Interviewer: The target is a DUF3848 domain-containing protein from Lachnospiraceae, possibly just one domain of it: MEEKNPMEEKIKELYESISFLGFNATYSRNNTYVENCRELVPKIQEFAQWFLTNITGLEEGIYQNLADILRDCETALREHDNVLMMDALEQGIAGYLEMFLSEEYFREKEKVYVGKAKEQES

The starting binder is a nanobody, numbered sequentially along its chain: DVQLVESGGGLVQAGGSLRVSCAASGRTDSILIMGWFRQAPGKEREFVAAIVSLGDRTYYADSVKGRFTISRDSAKNTVYLQMNSLKPEDTAVYYCAADTRILPRSAIIGTKYNYWGQGTQVTVSS

Modelled complex:
């Protein structure tokens, strides 16, 4: 019997929030990435705790890589390092969130992204 | 600390098939993704296919979908690219790549992998 993942909607919301921050950083070119992601920090912590508690039996490198990413997040917050934070979220946390997103989700996201690119060209 | 060696390249007629392999050595237990890229003369290196360790999820460039298949042996040390219905446009040096990180889809198709092989030449004659 298949059960729904209780974190599924939170994972989608967090993933979309991280994607939105990356889009805005490219567009606005301001130096506020760490400030803009501050509201996401508790959600990242909640996801990481859930992952480490509920997702067992994977290769040790997967758990070590997540720990390294979380350490980078802490360093970026402490030092107000926008580049490090952006890398940790968009290249690190996003990869872990994607583990729990379906191919249907990405197919639909690709259609929306192409639509946005066409609007910007016109 | 991870070394990659490609093999199996060669000359093949259009419409034919070829299988290339990539053997990993060193800290292979740390590899979380392996993939293939190719570079034709005068062009930039482009993504072909990747396989991630979690669930053996696979990714393909649109230009090769349905013709190429990436797979991995159960020991996770060797990745294969089976290339069918080959076209002259598939002529390139094929490079194996690997990384010890879980990467999002946007990074999987990009060239920022930490480990690369030396490449193997695939030539498709018409």
């Amino acid at each position: 019997m298949e059960e729904k993942n209780p974190m599924e909607e939170k994972i989608k919301e967090l993933y979309e929030s991280i994607s939105f921050l990356g889009f805005n950083a490219t567009y606005s070119r301001n130096n506020t990435y760490v400030e803009n992601c501050r509201e996401l920090v508790p959600k990242i912590q909640e996801f990481a705790q859930w992952f480490l508690t509920n997702i067992t039996g994977l290769e040790e490198g997967i758990y070590q890589n997540l720990a390294d990413i979380l350490r980078d997040c802490e360093t970026a917050l402490r030092e107000h390092d926008n580049v490090l934070m952006m890398d940790a979220l968009e290249q690190g946390i996003a990869g872990y969130l994607e583990m729990f997103l379906s191919e249907e989700y990405f197919r639909e996201k690709e259609k929306v992204y192409v639509g946005k690119a066409k609007e910007q060209e016109s | 600390d991870v070394q990659l060696v490609e093999s199996g390249g060669g000359l093949v007629q259009a419409g034919g098939s070829l299988r290339v392999s990539c053997a990993a050595s060193g800290r292979t237990d740390s590899i979380l993704i392996m993939g293939w890229f190719r570079q034709a003369p005068g062009k930039e290196r482009e993504f072909v296919a990747a396989i991630v360790s979690l669930g053996d999820r696979t990714y393909y460039a649109d230009s090769v979908k349905g013709r190429f298949t990436i797979s991995r042996d159960s020991a996770k040390n060797t990745v294969y690219l089976q290339m069918n219905s080959l076209k002259p446009e598939d002529t390139a040096v094929y490079y194996c790549a690997a990384d010890t990180r879980i990467l999002p889809r946007s990074a999987i198709i990009g060239t920022k992998y930490n480990y690369w092989g030396q490449g193997t030449q695939v030539t498709v004659s018409s």

Designer: All structures and binding outcomes here are computed predictions, not laboratory measurements.

Interviewer: Would you expect D29H with I102F to loosen the binder's hold?

Designer: Yes, the predicted hold loosens greatly. In CDR3, I102 lay against target I62, G95, Y96 and M99, with a backbone hydrogen bond to N65, while CDR1's D29 had no lasting contact. The variant cannot be placed reliably, so the cause is unclear.

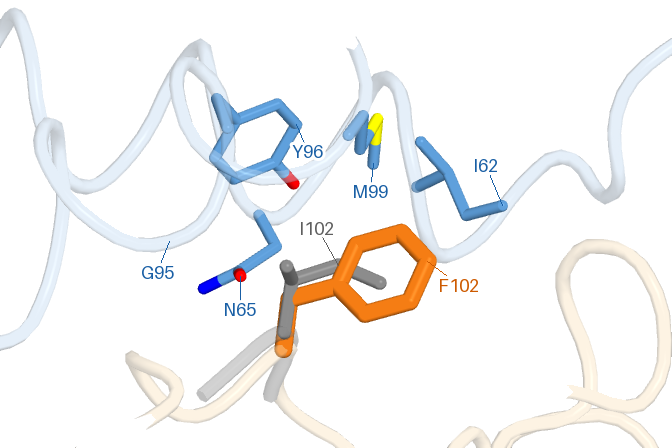
I102F overlaid on the parent's pose near target I62, Y96 and M99, with the old side chain gray, the new orange and the target blue. These views use one predicted model apiece and draw its polar contacts as dashes; the description keeps to bonds found in a majority of the models.

Interviewer: Does I102F with P104T compromise recognition?

Designer: No, predicted recognition improves, making this the new parent, the design to build on. The binder shifts, and F102 rests on target Q91 and G92. T104 keeps proline's contacts with target Q91, A94 and G95, reaches E98 and hydrogen-bonds to Q91. Framework R72 gains a salt bridge to target E59. Threonine's hydroxyl may help, but the mutations share the credit.

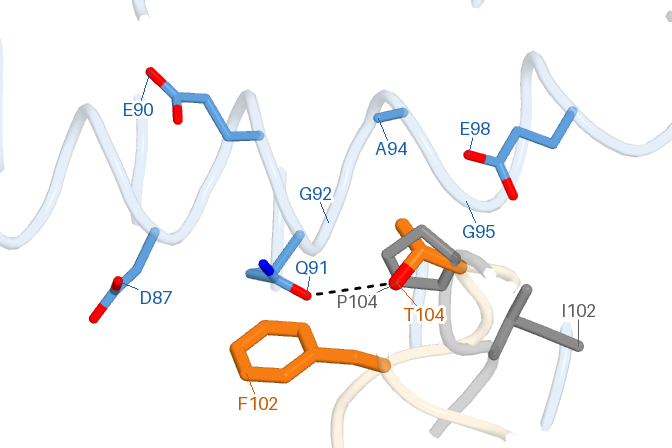
P104T and I102F beside target Q91, G92, A94, G95 and E98.

Interviewer: True or false: D29H with S106D makes a weaker binder.

Designer: True, it is predicted to be weaker. The binder moves, losing faint contacts from D29 to target G61 and from CDR3's S106 to target Q91. Such small losses explain little, though a new aspartate may suit this acidic target poorly.

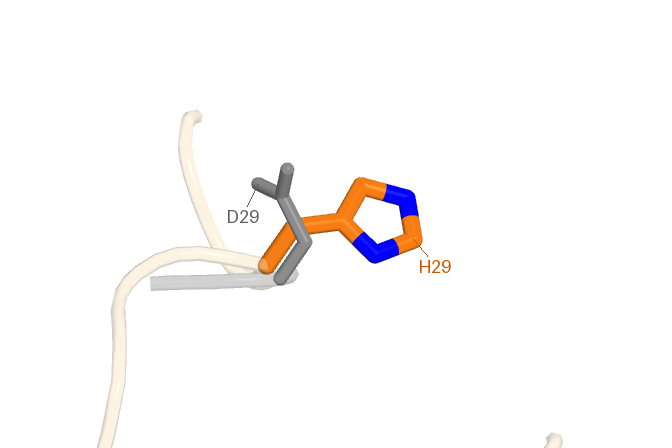
D29H, with no target residue near enough to draw.

Interviewer: If we introduce L32N and T104S, should we expect improvement?

Designer: No, expect a steep decline, with no dependable pose. CDR1's L32 sat against target I62 and N65, and asparagine is more polar. Serine keeps T104's hydroxyl but lacks its methyl. Either change could cost nonpolar packing.

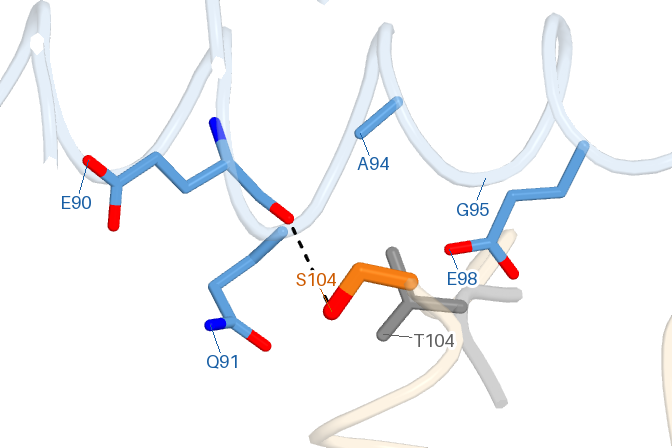
T104S near target Q91, A94, G95 and E98.

Interviewer: Does L54D with T104R reduce binding?

Designer: Yes, predicted binding falls sharply, although R104 gains a salt bridge to target E98 and a hydrogen bond to E90's backbone. In CDR2, D54 still meets target L58, I62 and M99, and burying a charge among those oily side chains is probably costly. The pose also shifts, breaking binder R101's backbone bond to target N65.

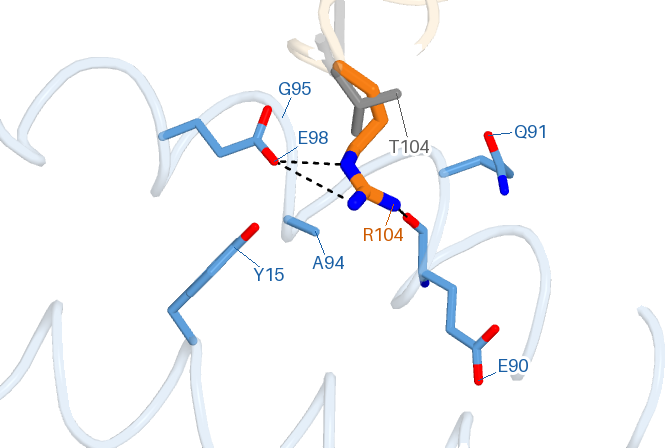
T104R near target E90, Q91 and E98.

Interviewer: Would you expect Y59F with R101P to loosen the hold?

Designer: Yes, drastically in the prediction, which finds no convincing arrangement. CDR2's Y59 had no regular contact, but CDR3's R101 made that backbone bond to target N65. Proline lacks an amide hydrogen and restricts the backbone, so it may disrupt the loop.

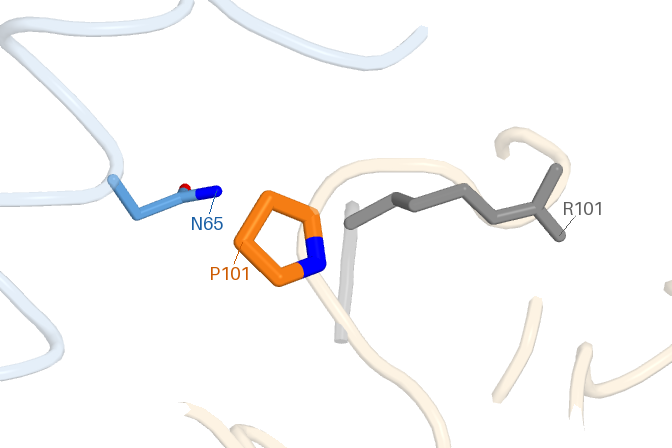
R101P overlaid on the parent's pose beside target N65.

Interviewer: Does L54F with N114D compromise recognition?

Designer: No, predicted recognition improves, and both mutations join the parent. In an adjusted pose, F54 keeps leucine's contacts with target L58, I62 and M99 and adds F51 and F100. The larger ring plausibly fills this hydrophobic pocket better. CDR3's position 114 has no persistent contact either way, though an indirect contribution remains possible.

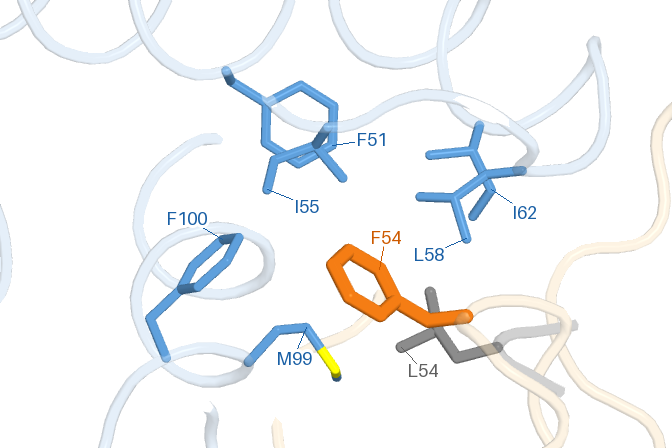
L54F among target F51, L58, I62, M99 and F100.

Interviewer: True or false: D29S with T104P weakens the binder.

Designer: True, predicted binding is much weaker. S29 no longer grazes target G61, and proline loses target E98. As the binder shifts, F102 gains target N65, G95 and Y96, but F54 loses F51 and I62. Gains in CDR3 apparently cannot offset a poorer fit in CDR2.

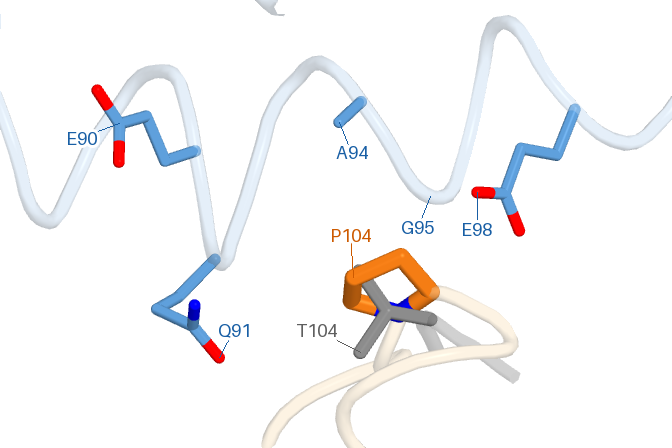
T104P beside target Q91, A94, G95 and E98.

Interviewer: With S53R and F54W, should we expect improvement?

Designer: No, expect no meaningful change, so the parent stays. R53 trades serine's hydrogen bond to target E59 for a salt bridge, but loses I62. W54 keeps the pocket contacts and adds target Y96, while binder R101 pairs with target D72. The pocket seems to accept a bigger ring, without net benefit from this pair.

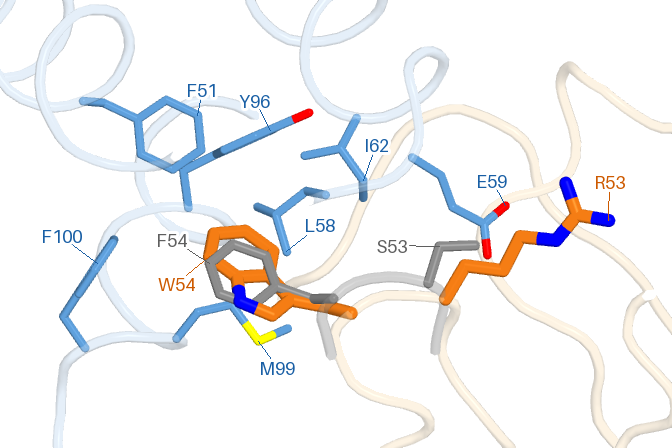
F54W and S53R near target F51, E59, Y96 and F100.

Interviewer: Does D29H with L103M reduce binding?

Designer: Yes, heavily in the prediction, and the pose becomes uncertain. D29 only brushed target G61, whereas CDR3's L103 lay on target G95 and Y96. Flexible methionine may fit there less well, but D29H appears in earlier setbacks too.

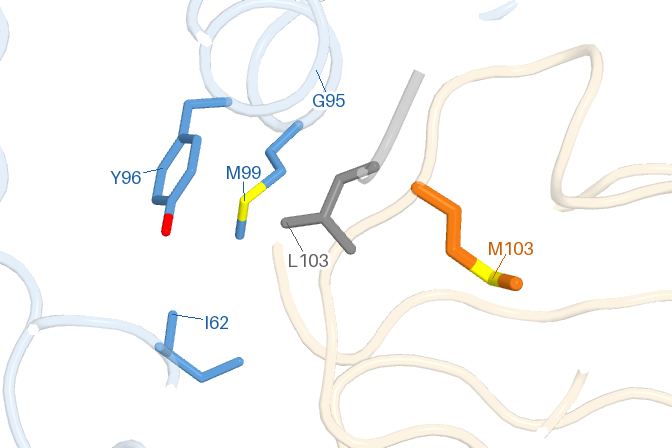
L103M near target I62, G95, Y96 and M99.

Interviewer: Would you expect R101G with R105K to loosen the hold?

Designer: Yes, the predicted hold is far looser, with no trustworthy placement. In CDR3, R105 made a backbone hydrogen bond to target E98, a salt bridge to E103 and contact with F106. Lysine keeps the charge but lacks arginine's flat, multi-donor tip. Glycine may also slacken the loop where R101 bonded to target N65.

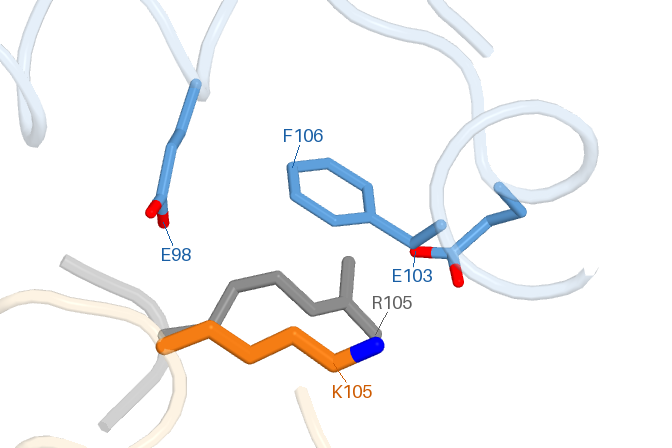
R105K overlaid on the parent's pose near target E98, E103 and F106.

Interviewer: Does F54L with S106G compromise recognition?

Designer: Yes, predicted recognition suffers badly. Leucine retains only target L58 and M99, giving up F51, I62 and F100. That supports the ring's value, although G106 also loses a light touch on target Q91 and could make CDR3 floppier.

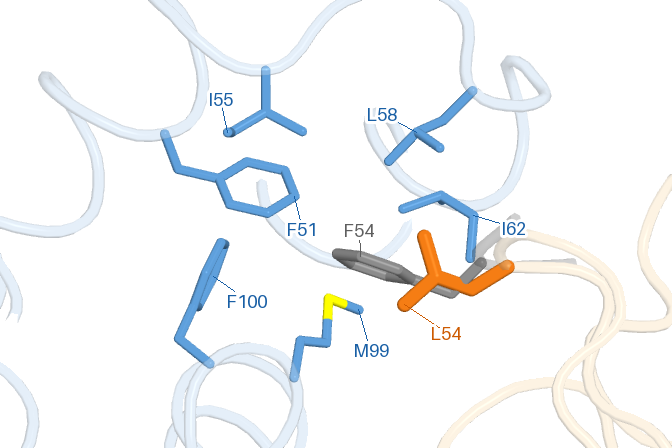
F54L among target F51, L58, I62, M99 and F100.

Interviewer: True or false: R57I with I108Q makes a weaker binder.

Designer: True, far weaker by prediction, and no clear pose emerges. CDR2's R57 leaned on target M99 and hydrogen-bonded to its backbone, which isoleucine's side chain cannot do. CDR3's I108 skimmed the same methionine, so both changes may disturb that site.

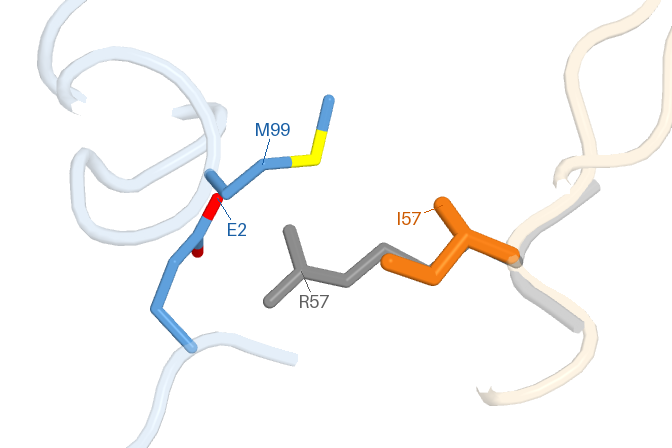
R57I overlaid on the parent's pose near target E2 and M99.

Interviewer: If we introduce R101Y and I108F, should we expect improvement?

Designer: No, expect a large decline. Y101 merely grazes target N65, without the backbone bond, F108 loses the faint contact with target M99, and T104 lifts off target G95. The rings may keep CDR3 from seating properly.

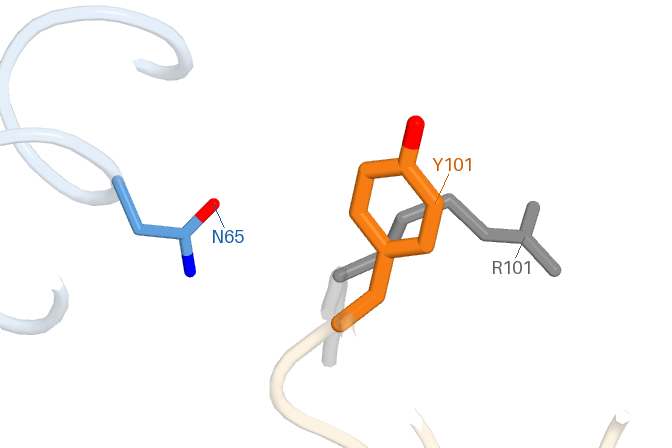
R101Y beside target N65.

Interviewer: Does S53Y with R105K reduce binding?

Designer: Yes, predicted binding drops steeply, leaving the pose unresolved. Tyrosine may fit badly where S53 met target E59 and I62, though bulky arginine was tolerated there alongside W54. R105K, at the target E103 salt bridge, is again suspect but never appears alone.

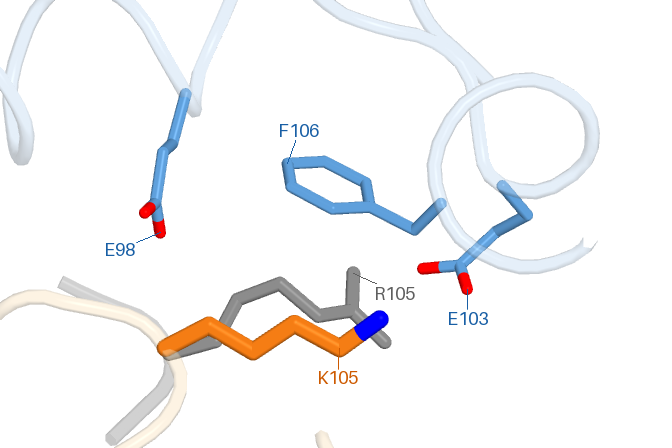
R105K overlaid on the parent's pose beside target E98, E103 and F106.

Interviewer: Would you expect T104H with S106Q to loosen the hold?

Designer: Yes, the predicted loss is large, with no credible docking. T104 nestled against target Q91, A94, G95 and E98, with S106 just reaching Q91. Both replacements are larger and may crowd this helix.

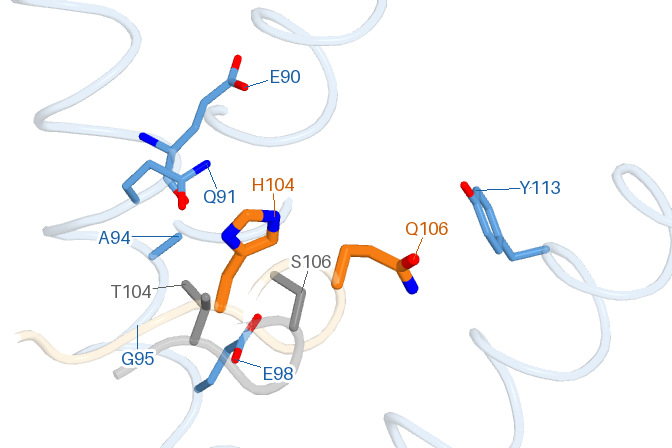
T104H and S106Q near target Q91, A94, G95 and E98.

Interviewer: Which design comes out best?

Designer: The one carrying L54F, I102F, P104T and N114D, with a confidently modelled interface and far better predicted binding than the start: DVQLVESGGGLVQAGGSLRVSCAASGRTDSILIMGWFRQAPGKEREFVAAIVSFGDRTYYADSVKGRFTISRDSAKNTVYLQMNSLKPEDTAVYYCAADTRFLTRSAIIGTKYDYWGQGTQVTVSS

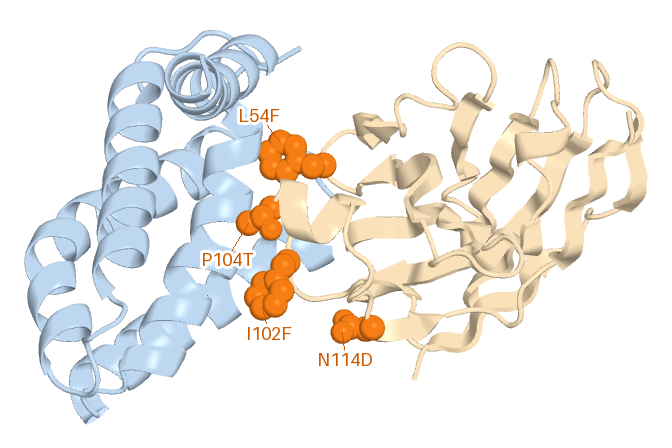
The final complex, target pale blue and binder pale orange, with side chains changed from the start as orange spheres.

Interviewer: What does this target want from a binder?

Designer: The predictions favor an aromatic ring at binder position 54, filling the pocket of target F51, L58, I62, M99 and F100. Along the target helix from Q91 to E98, they favor F102, L103 and a compact threonine at 104, with nonpolar L32 covering target I62 nearby.

They also favor keeping the polar links: binder S53 and R72 to target E59, R57 to target M99's backbone, R101's backbone to target N65, and R105 to target E103.

Designs fare worse with charge in the pocket, with proline, serine or bulky residues at 104, or with D29, R101, R105 or S106 replaced. Because mutations always come in pairs, each single-position preference remains an inference.